Interviewer: The target is a heavy-metal-associated domain-containing protein from Bacteriovoracaceae, with this sequence: MNKMVLVLSLIFSQSIFAAGKIDITVKGMVCSFCSQGITKKFKEEGVKDVKVDLTNHLVSLELADNQKLDNARIETILKDSGYGVEKIEIK

The starting binder is an antibody Fv: VH: QVQLQESGPGLVKPSETLSLTCTVSGGSISGYLLSWIRQPPGKGLEWIGYIFNGRFIEYNPSLKSRVTISVDTAKNQFSLNLNSVTAADTAVYYCARAGEDSNRKRDKEVGFDVWGQGTPVTVSS VL: DIVMTQSPLSLPVTPGEPASMSCRSSQSVLDSNGNLLLDWYLQKPGQSPQLLIYLVSNRASGVSDRFSGSGSGTNFTLKISRVEAEDVGVYYCMQGIGGILTFGPGTKVDIK

The two are predicted to dock like this:
């Protein structure tokens, strides 16, 4: 009887805690001046970084460590900036 | 073709409120940034303020305490109220819109691409 | 507050020749998204302003390719490759950083 020793190789997947990232597809984004208001309001919310892509109607948020920002709050901020929300994607 | 037309009184007494209306024809005001700009006699352009979708508003900080911009979507109009006017408020007043033309691809086209003819306002006793 | 300056304030031109004018801002007009928020407008005599150039270098619809814009940071240039009589008027730059709009004082272009 051959005893086979099973070597369980643990692959260390490094759990990289990426800062939370959220992509929002918006309606009615047609003006670069207006995108300044979006950036300002999300920065006031404590968001680490904000990118506004006018061509793809996309707002990308990088949340601060341990920050939580729910969909209802995101929708409120964008509606107060004159924009509708088409889709919210948490990355 | 989209057209903007200013209307309102051409003469306003000091300390009173200047009220102007911009009527938009041949297109919608929805989805555009709507602005008032003025030009004192012999001088350059001065931005007063804008409104986007009835909710996002910015005003020139030098005028902010006296100015209100509003929208009437049912009439396809937007308006300017400037309180407590003085002779320094004598100017030609323009309405303008910024944003994508409805006949063009939606991308980075910005700036005030449609202007009214302008309406002269004199503040005098 | 951002101060906008333009030079020259008066620019005499000869039809068929090139012309150039500059606009300077007291601080950068670069937004956090990488856009340079600077436009150029022309006001012809007795007319309302019209958009020529947006975001430094993009010609508005219907604007002749004789017009070109360039620049970065705080220094911007508008060029006319061959001046025509209809180019007479006052050229204004405008910045939009922070959502607050500021026009420059204008460059008045006249035929010599």
């Amino acid at each position: 009887m051959n005893k086979m020793v099973l070597v369980l190789s643990l692959i260390f997947s490094q759990s990289i805690f990426a800062a939370g990232k959220i992509d929002i597809t918006v309606k009615g984004m047609v003006c670069s001046f207006c995108s300044q208001g979006i950036t300002k309001k999300f920065k006031e919310e404590g968001v680490k970084d904000v990118k506004v892509d006018l061509t793809n109607h996309l707002v990308s948020l990088e949340l601060a460590d341990n920050q939580k920002l729910d969909n209802a709050r995101i929708e409120t901020i964008l509606k107060d900036s004159g924009y509708g929300v088409e889709k919210i994607e948490i990355k | 073709q989209v057209q903007l037309q200013e209307s309102g009184p051409g003469l306003v007494k000091p300390s009173e409120t200047l009220s102007l209306t911009c009527t938009v024809s041949g297109g919608s005001i929805s989805g555009y940034l709507l602005s008032w700009i003025r030009q004192p006699p012999g001088k350059g352009l001065e931005w007063i303020g804008y409104i986007f979708n009835g909710r996002f508003i910015e005003y020139n900080p030098s005028l902010k305490s006296r100015v209100t911009i509003s929208v009437d979507t049912a009439k396809n109009q937007f308006s300017l109220n400037l309180n407590s006017v003085t002779a320094a408020d004598t100017a030609v007043y323009y309405c303008a819109r910024a944003g994508e033309d409805s006949n063009r691809k939606r991308d980075k086209e910005v700036g005030f691409d449609v202007w009214g003819q302008g309406t002269p306002v004199t503040v005098s006793s | 507050d951002i101060v906008m300056t333009q030079s020259p304030l008066s620019l005499p031109v000869t039809p068929g020749e090139p012309a150039s004018m500059s606009c300077r801002s007291s601080q950068s007009v670069l937004d956090s998204n990488g856009n340079l928020l600077l436009d150029w407008y022309l006001q012809k005599p007795g007319q309302s302003p019209q958009l020529l150039i947006y975001l430094v270098s993009n010609r508005a619809s219907g604007v002749s390719d004789r017009f070109s814009g360039s620049g970065s940071g705080t220094n911007f240039t508008l060029k006319i490759s061959r001046v025509e009589a209809e180019d007479v008027g006052v050229y204004y730059c405008m910045q939009g950083i922070g959502g607050i709009l500021t026009f420059g004082p204008g460059t008045k272009v006249d035929i010599k």

Which site does it face?

Designer: The loop and helix from G28 to G37, flanked by V50 to H57 and K79 to G84. Target residues have no prefix, while H: and L: mark the binder's heavy and light chains, each numbered sequentially. Nothing here is measured; every structure and outcome is predicted.

Interviewer: Does the H:R106->D/L:G99->R/L:L101->G variant outperform the starting design?

Designer: No, it is predicted to underperform. H:R106 and L:G99 only graze the target, but L:L101 rests against F33. The variant has no reliable pose, so I can only infer that glycine removes useful cover from that ring.

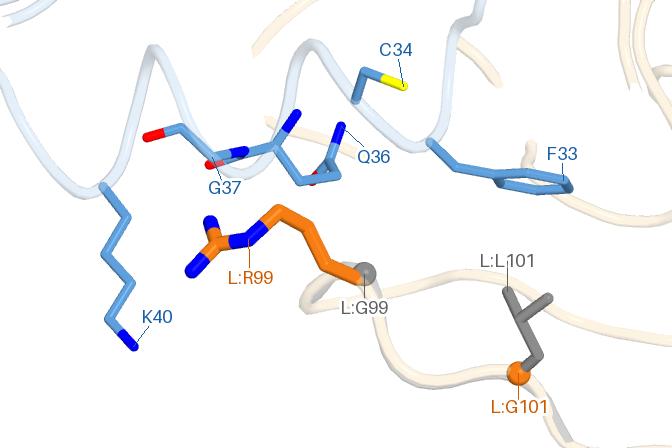
L:G99->R/L:L101->G is overlaid on the earlier pose near F33 and Q36, with old side chains gray, new ones orange and target residues blue. Here and below, any dashes link polar atoms that lie close in one sampled model; the text follows the consensus of the predictions, so the two can differ.

Interviewer: Were the binder to carry H:F52->P/H:V110->E/L:G99->L, how would it fare?

Designer: Likely worse. H:F52 originally lies against C34, G82 and Y83, which proline may cover poorly. With three edits and an uncertain pose, the cause stays open.

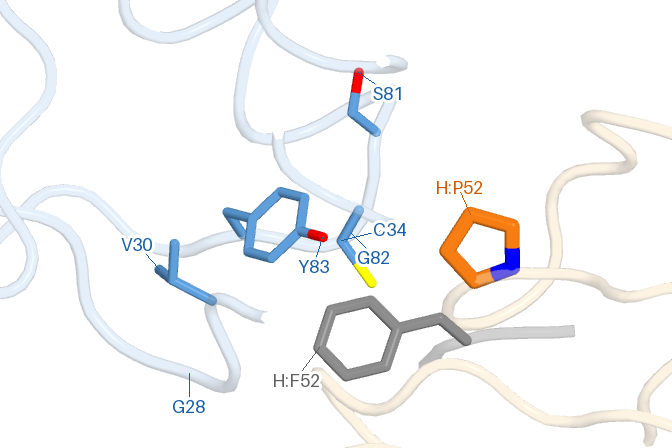
H:F52->P is shown beside C34, G82 and Y83.

Interviewer: Could H:F52->L/H:E100->D weaken the interaction?

Designer: Unlikely; predicted binding stays similar, and the start remains the running best. Leucine still meets C34 and Y83, suggesting that a ring is dispensable there. Either acid at H:100 merely brushes V30.

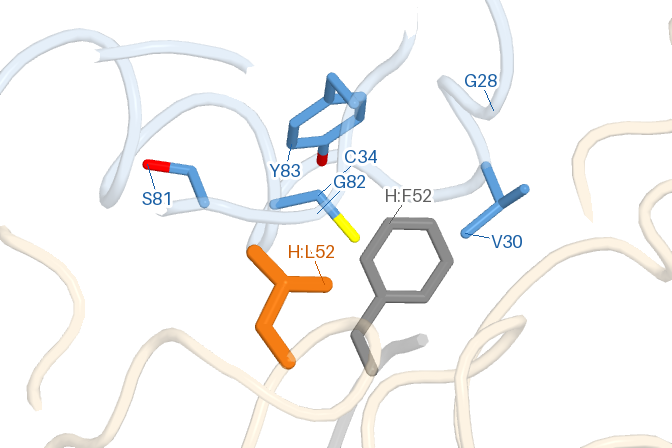
H:F52->L is shown with C34 and Y83.

Interviewer: Is it fair to say L:M94->E beats the running best?

Designer: No, the prediction is worse. L:M94, in the third light-chain loop, touches F33. No dependable pose emerges with glutamate, plausibly because burying a charge beside a hydrophobic ring is costly.

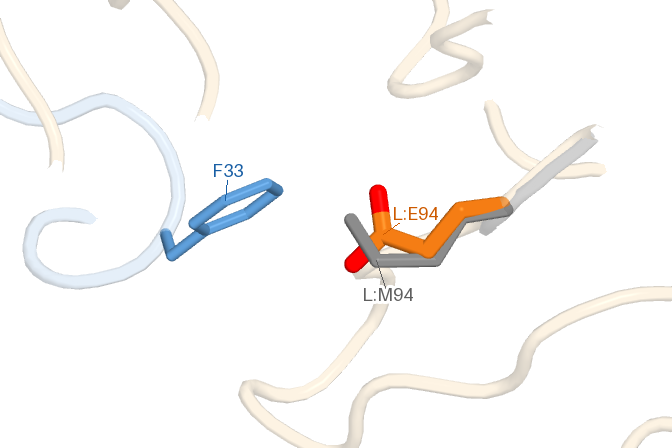
L:M94->E is overlaid on the earlier pose beside F33.

Interviewer: How would L:N35->Y/L:G99->M fare?

Designer: Likely better, and both edits carry forward. L:N35 has no steady contact, whereas tyrosine lies against L54 and hydrogen-bonds to its backbone. Methionine adds packing against Q36, which also gains a hydrogen bond from the L:G96 backbone. Either larger side chain could be filling unused space.

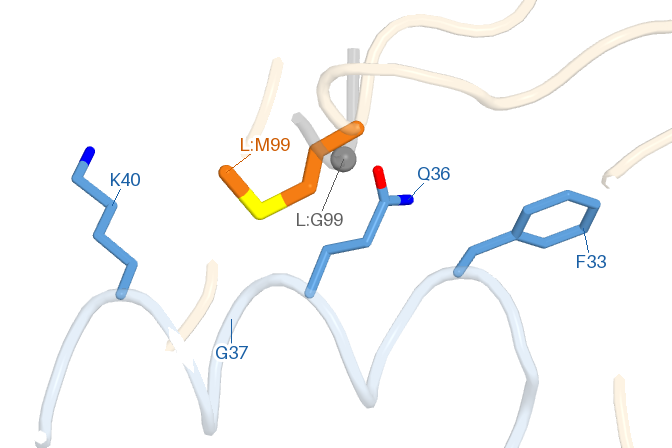
L:G99->M is shown near F33, Q36 and G37.

Interviewer: Could H:F52->H weaken binding?

Designer: Unlikely; it is predicted to strengthen it, giving a new running best. In the second heavy-chain loop, histidine keeps phenylalanine's contact with G82 and Y83 and adds hydrogen bonds to the G28 and G82 backbones. A compact ring with polar nitrogens seems well suited to these exposed loop backbones.

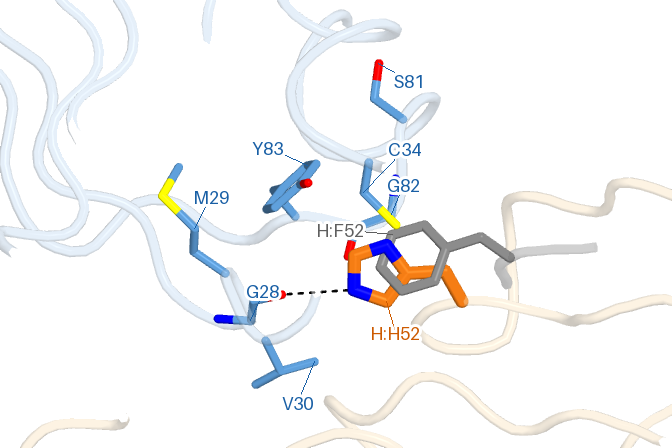
H:F52->H is shown among G28, G82 and Y83.

Interviewer: Does H:F56->K/H:D113->A outperform the running best?

Designer: Yes, it is predicted to, and both edits stay. Lysine touches S81 just as phenylalanine does, and H:113 has no steady contact either way. The contacts don't explain the gain.

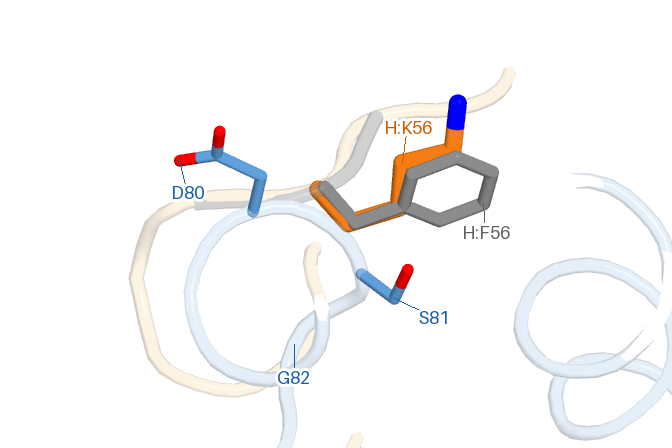
H:F56->K is shown beside D80, S81 and G82.

Interviewer: Were the binder to carry H:V110->Y, how would it compare?

Designer: Likely on par, so the running best stands. Valine, in the third heavy-chain loop, already covers V30, C31 and S32. Tyrosine also reaches M29 and L54 and hydrogen-bonds to the L54 backbone. Extra contacts need not improve a design.

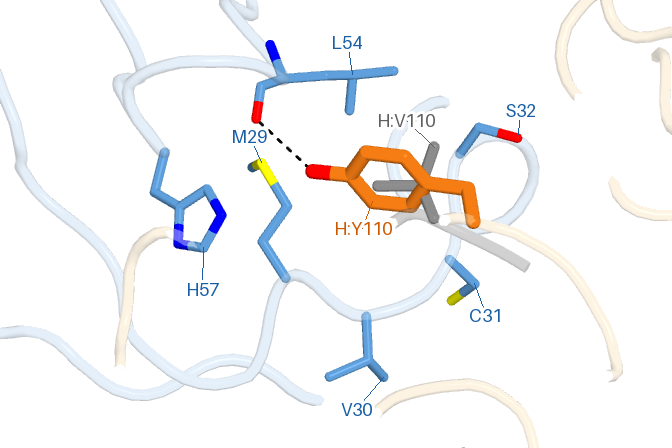
H:V110->Y is shown with M29, V30, C31, S32 and L54.

Interviewer: Could H:K56->S/H:G99->F/L:G98->S weaken the interaction?

Designer: Yes, the predicted loss is large. Yet H:56 still touches S81, H:99 still skims V30, and the L:98 backbone still bonds to Q36. The contacts offer no explanation, though replacing glycines might strain the loops.

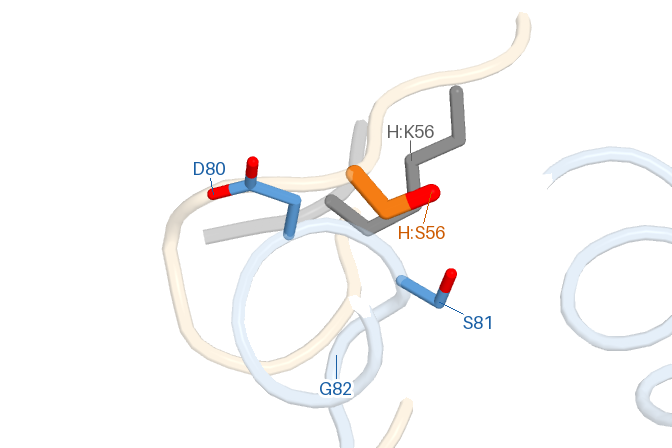
H:K56->S is shown near D80, S81 and G82.

Interviewer: Does H:G54->S/H:K108->E improve on the running best?

Designer: No, it is expected to do worse. Neither position steadily touches the target before or after, so direct contacts leave this unexplained.

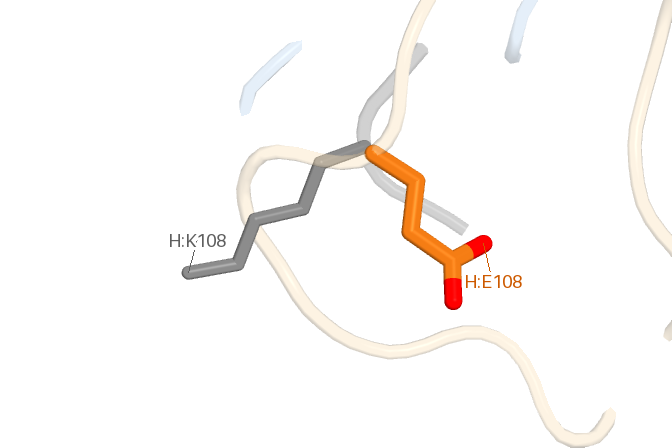
H:K108->E is shown, with no target residue close enough to draw.

Interviewer: How would the binder do with H:H52->I/L:N33->W/L:G96->Y?

Designer: Likely far worse. In the running best, H:H52 hydrogen-bonds to G28 and G82, L:N33 to V52, and the L:G96 backbone to Q36. Isoleucine cannot make histidine's side-chain bonds, and the large rings may crowd the interface, but there is no trustworthy pose to check.

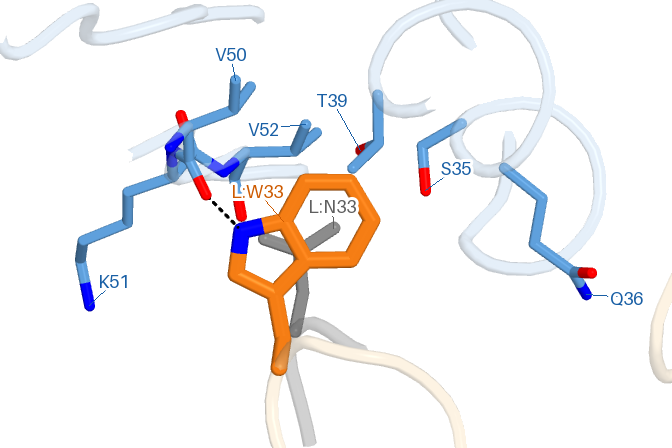
L:N33->W is shown near T39, K51 and V52.

Interviewer: Might H:V110->Y/L:M99->F weaken binding?

Designer: Yes, that is the prediction. Tyrosine again reaches L54, and here bonds to H57 too. Phenylalanine keeps methionine's contacts with Q36 and G37 but trades C34 for K40. Since the tyrosine alone is neutral, I suspect the rigid ring at L:99 fits this helix less well than flexible methionine.

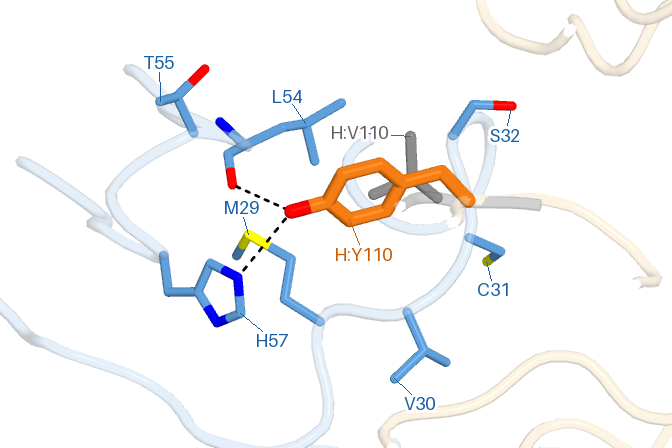
H:V110->Y is shown with V30, L54 and H57.

Interviewer: Does H:R106->S/L:L37->Y/L:G96->S beat the running best?

Designer: No, it is predicted to fall far behind. H:106 loses its contact with H57 and salt bridge to E86. Tyrosine at L:37 bonds to S35 but leaves F33, which L:S96 now touches. H:H52 also loses its bonds to G28 and G82, suggesting a wider disturbance that no single edit can be blamed for.

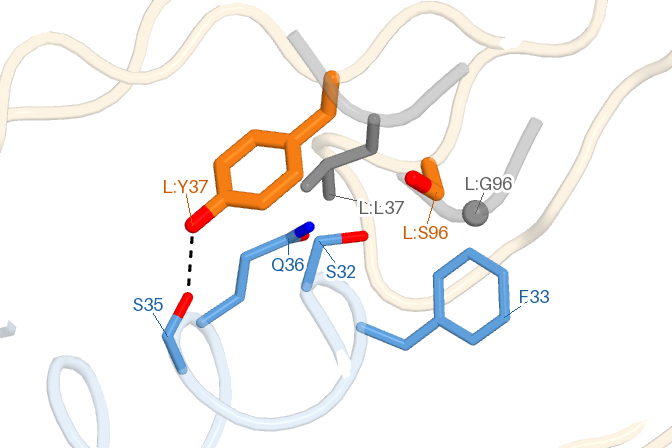
L:L37->Y/L:G96->S is shown beside S32, F33, S35 and Q36.

Interviewer: Were it to carry H:Y32->T/H:R106->E/H:V110->Y, how would it fare?

Designer: Likely better, and this becomes the running best. H:32 still only grazes V30, H:106 gives up H57 and E86, and H:Y110 adds M29 and L54. H:H52 gains contact with C31 and a bond to the S81 backbone. Tyrosine alone is neutral, so the gain presumably involves the other edits or the combination.

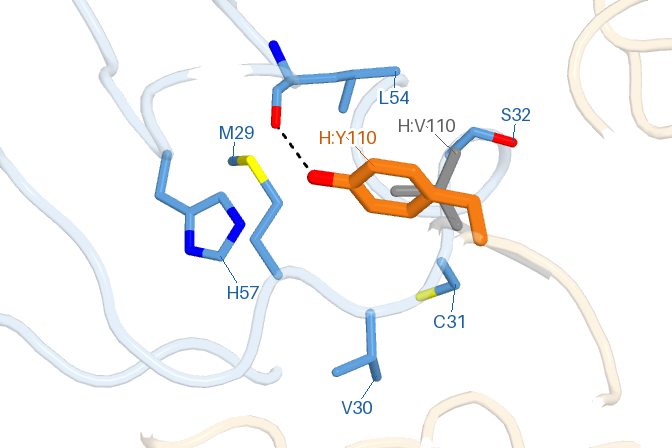
H:V110->Y is shown among M29, C31, S32 and L54.

Interviewer: Could H:G111->R weaken the interaction?

Designer: Yes, it is predicted to weaken it greatly. Glycine hardly meets the target, while arginine bonds to S32 and presses against F33. However, H:Y110 and L:L55 lose S32, and H:H52 loses C31. A long, charged side chain probably crowds this spot.

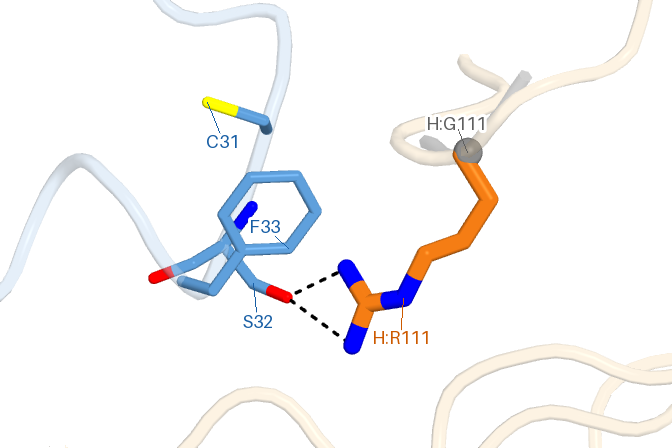
H:G111->R is shown with C31, S32 and F33.

Interviewer: Does H:A98->F/L:L101->M outperform the running best?

Designer: No, the prediction is far worse. Phenylalanine reaches C31 and F33 where alanine only brushes V30, and methionine keeps leucine's contact with F33. Meanwhile H:H52 loses C31 and its G82 bond, and H:Y110 loses M29. The added bulk may displace these neighbours.

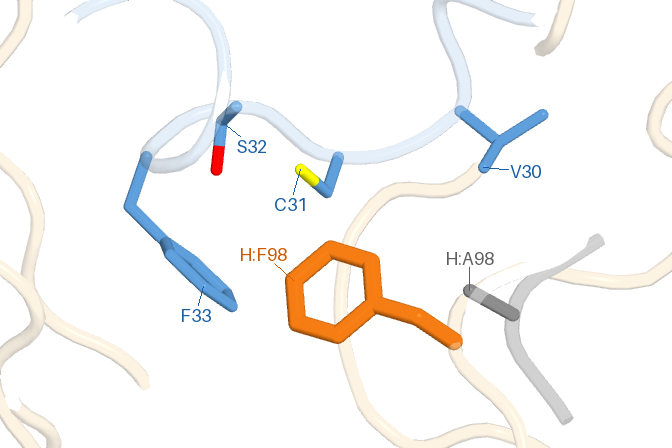
H:A98->F is shown near V30, C31 and F33.

Interviewer: How would H:H52->Y/H:K56->N/H:Y110->T compare?

Designer: Likely much worse. Tyrosine at H:52 retains only C34, with none of histidine's hydrogen bonds. Asparagine scarcely reaches S81, and threonine gives up M29 and L54. Since small valine also serves at H:110, I suspect the lost histidine, though it isn't isolated here.

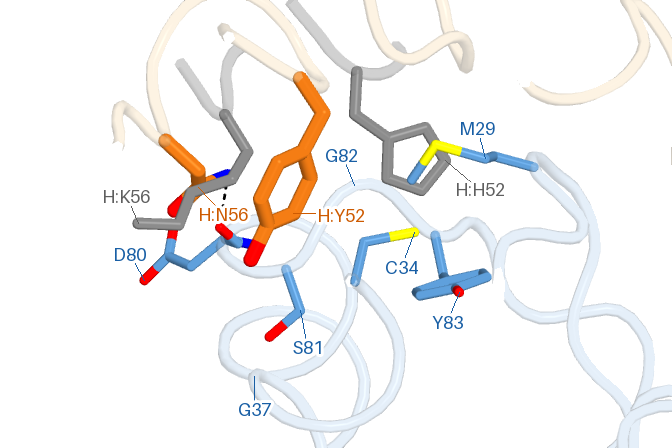
H:H52->Y/H:K56->N is shown with C34, S81, G82 and Y83.

Interviewer: Could H:R55->N/L:L37->V weaken binding?

Designer: Yes, a large drop is predicted. Asparagine only skims K79, which arginine lies against, and valine keeps S32 and F33 but loses Q36. Despite new hydrogen bonds elsewhere, heavy-chain packing on C31 and C34 is lost. The shorter side chains may let the binder sit differently.

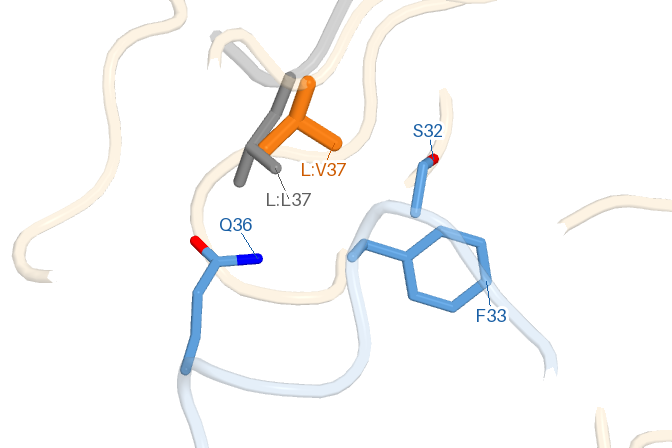
L:L37->V is shown beside S32, F33 and Q36.

Interviewer: Which design is best overall?

Designer: The one carrying H:Y32->T/H:F52->H/H:F56->K/H:R106->E/H:V110->Y/H:D113->A/L:N35->Y/L:G99->M. It is predicted to be far better than the start, with a confidently modelled interface. Its sequence is: VH: QVQLQESGPGLVKPSETLSLTCTVSGGSISGTLLSWIRQPPGKGLEWIGYIHNGRKIEYNPSLKSRVTISVDTAKNQFSLNLNSVTAADTAVYYCARAGEDSNRKEDKEYGFAVWGQGTPVTVSS VL: DIVMTQSPLSLPVTPGEPASMSCRSSQSVLDSNGYLLLDWYLQKPGQSPQLLIYLVSNRASGVSDRFSGSGSGTNFTLKISRVEAEDVGVYYCMQGIGMILTFGPGTKVDIK

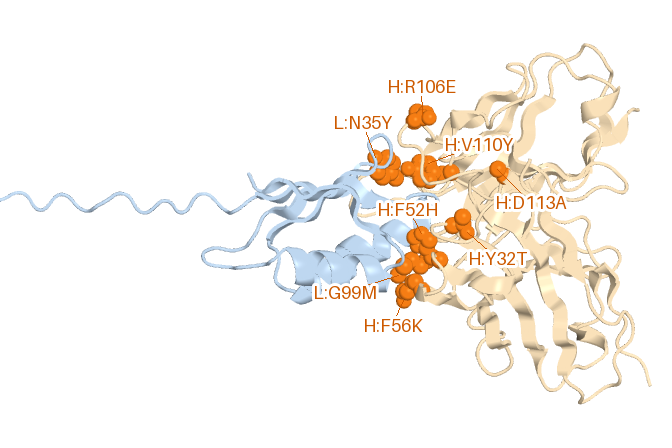
The whole final complex shows the target in pale blue, the binder in pale orange and side chains differing from the start as orange spheres.

Interviewer: What does this target want from a binder?

Designer: The predictions most clearly favor histidine at H:52, bonding to the backbones of G28, S81 and G82. They also favor uncharged, largely hydrophobic cover for F33, supplied by H:L33, H:Y50, H:F112, L:L37 and L:L101. Tyrosine at L:35, against L54, and flexible methionine at L:99, along Q36, are favored as a pair. The glycines at L:96 and L:98 hold Q36 through their backbones, and either valine or tyrosine at H:110 covers V30 to S32.

The predictions disfavor charge beside F33, as at L:94 and H:111. With less certainty, because those edits come in groups, they also disfavor large rings at H:98 and L:99, replacing loop glycines at H:99, L:96 and L:98, and resizing L:L37. New contacts gained at the expense of the H:H52 network tend to accompany worse predictions.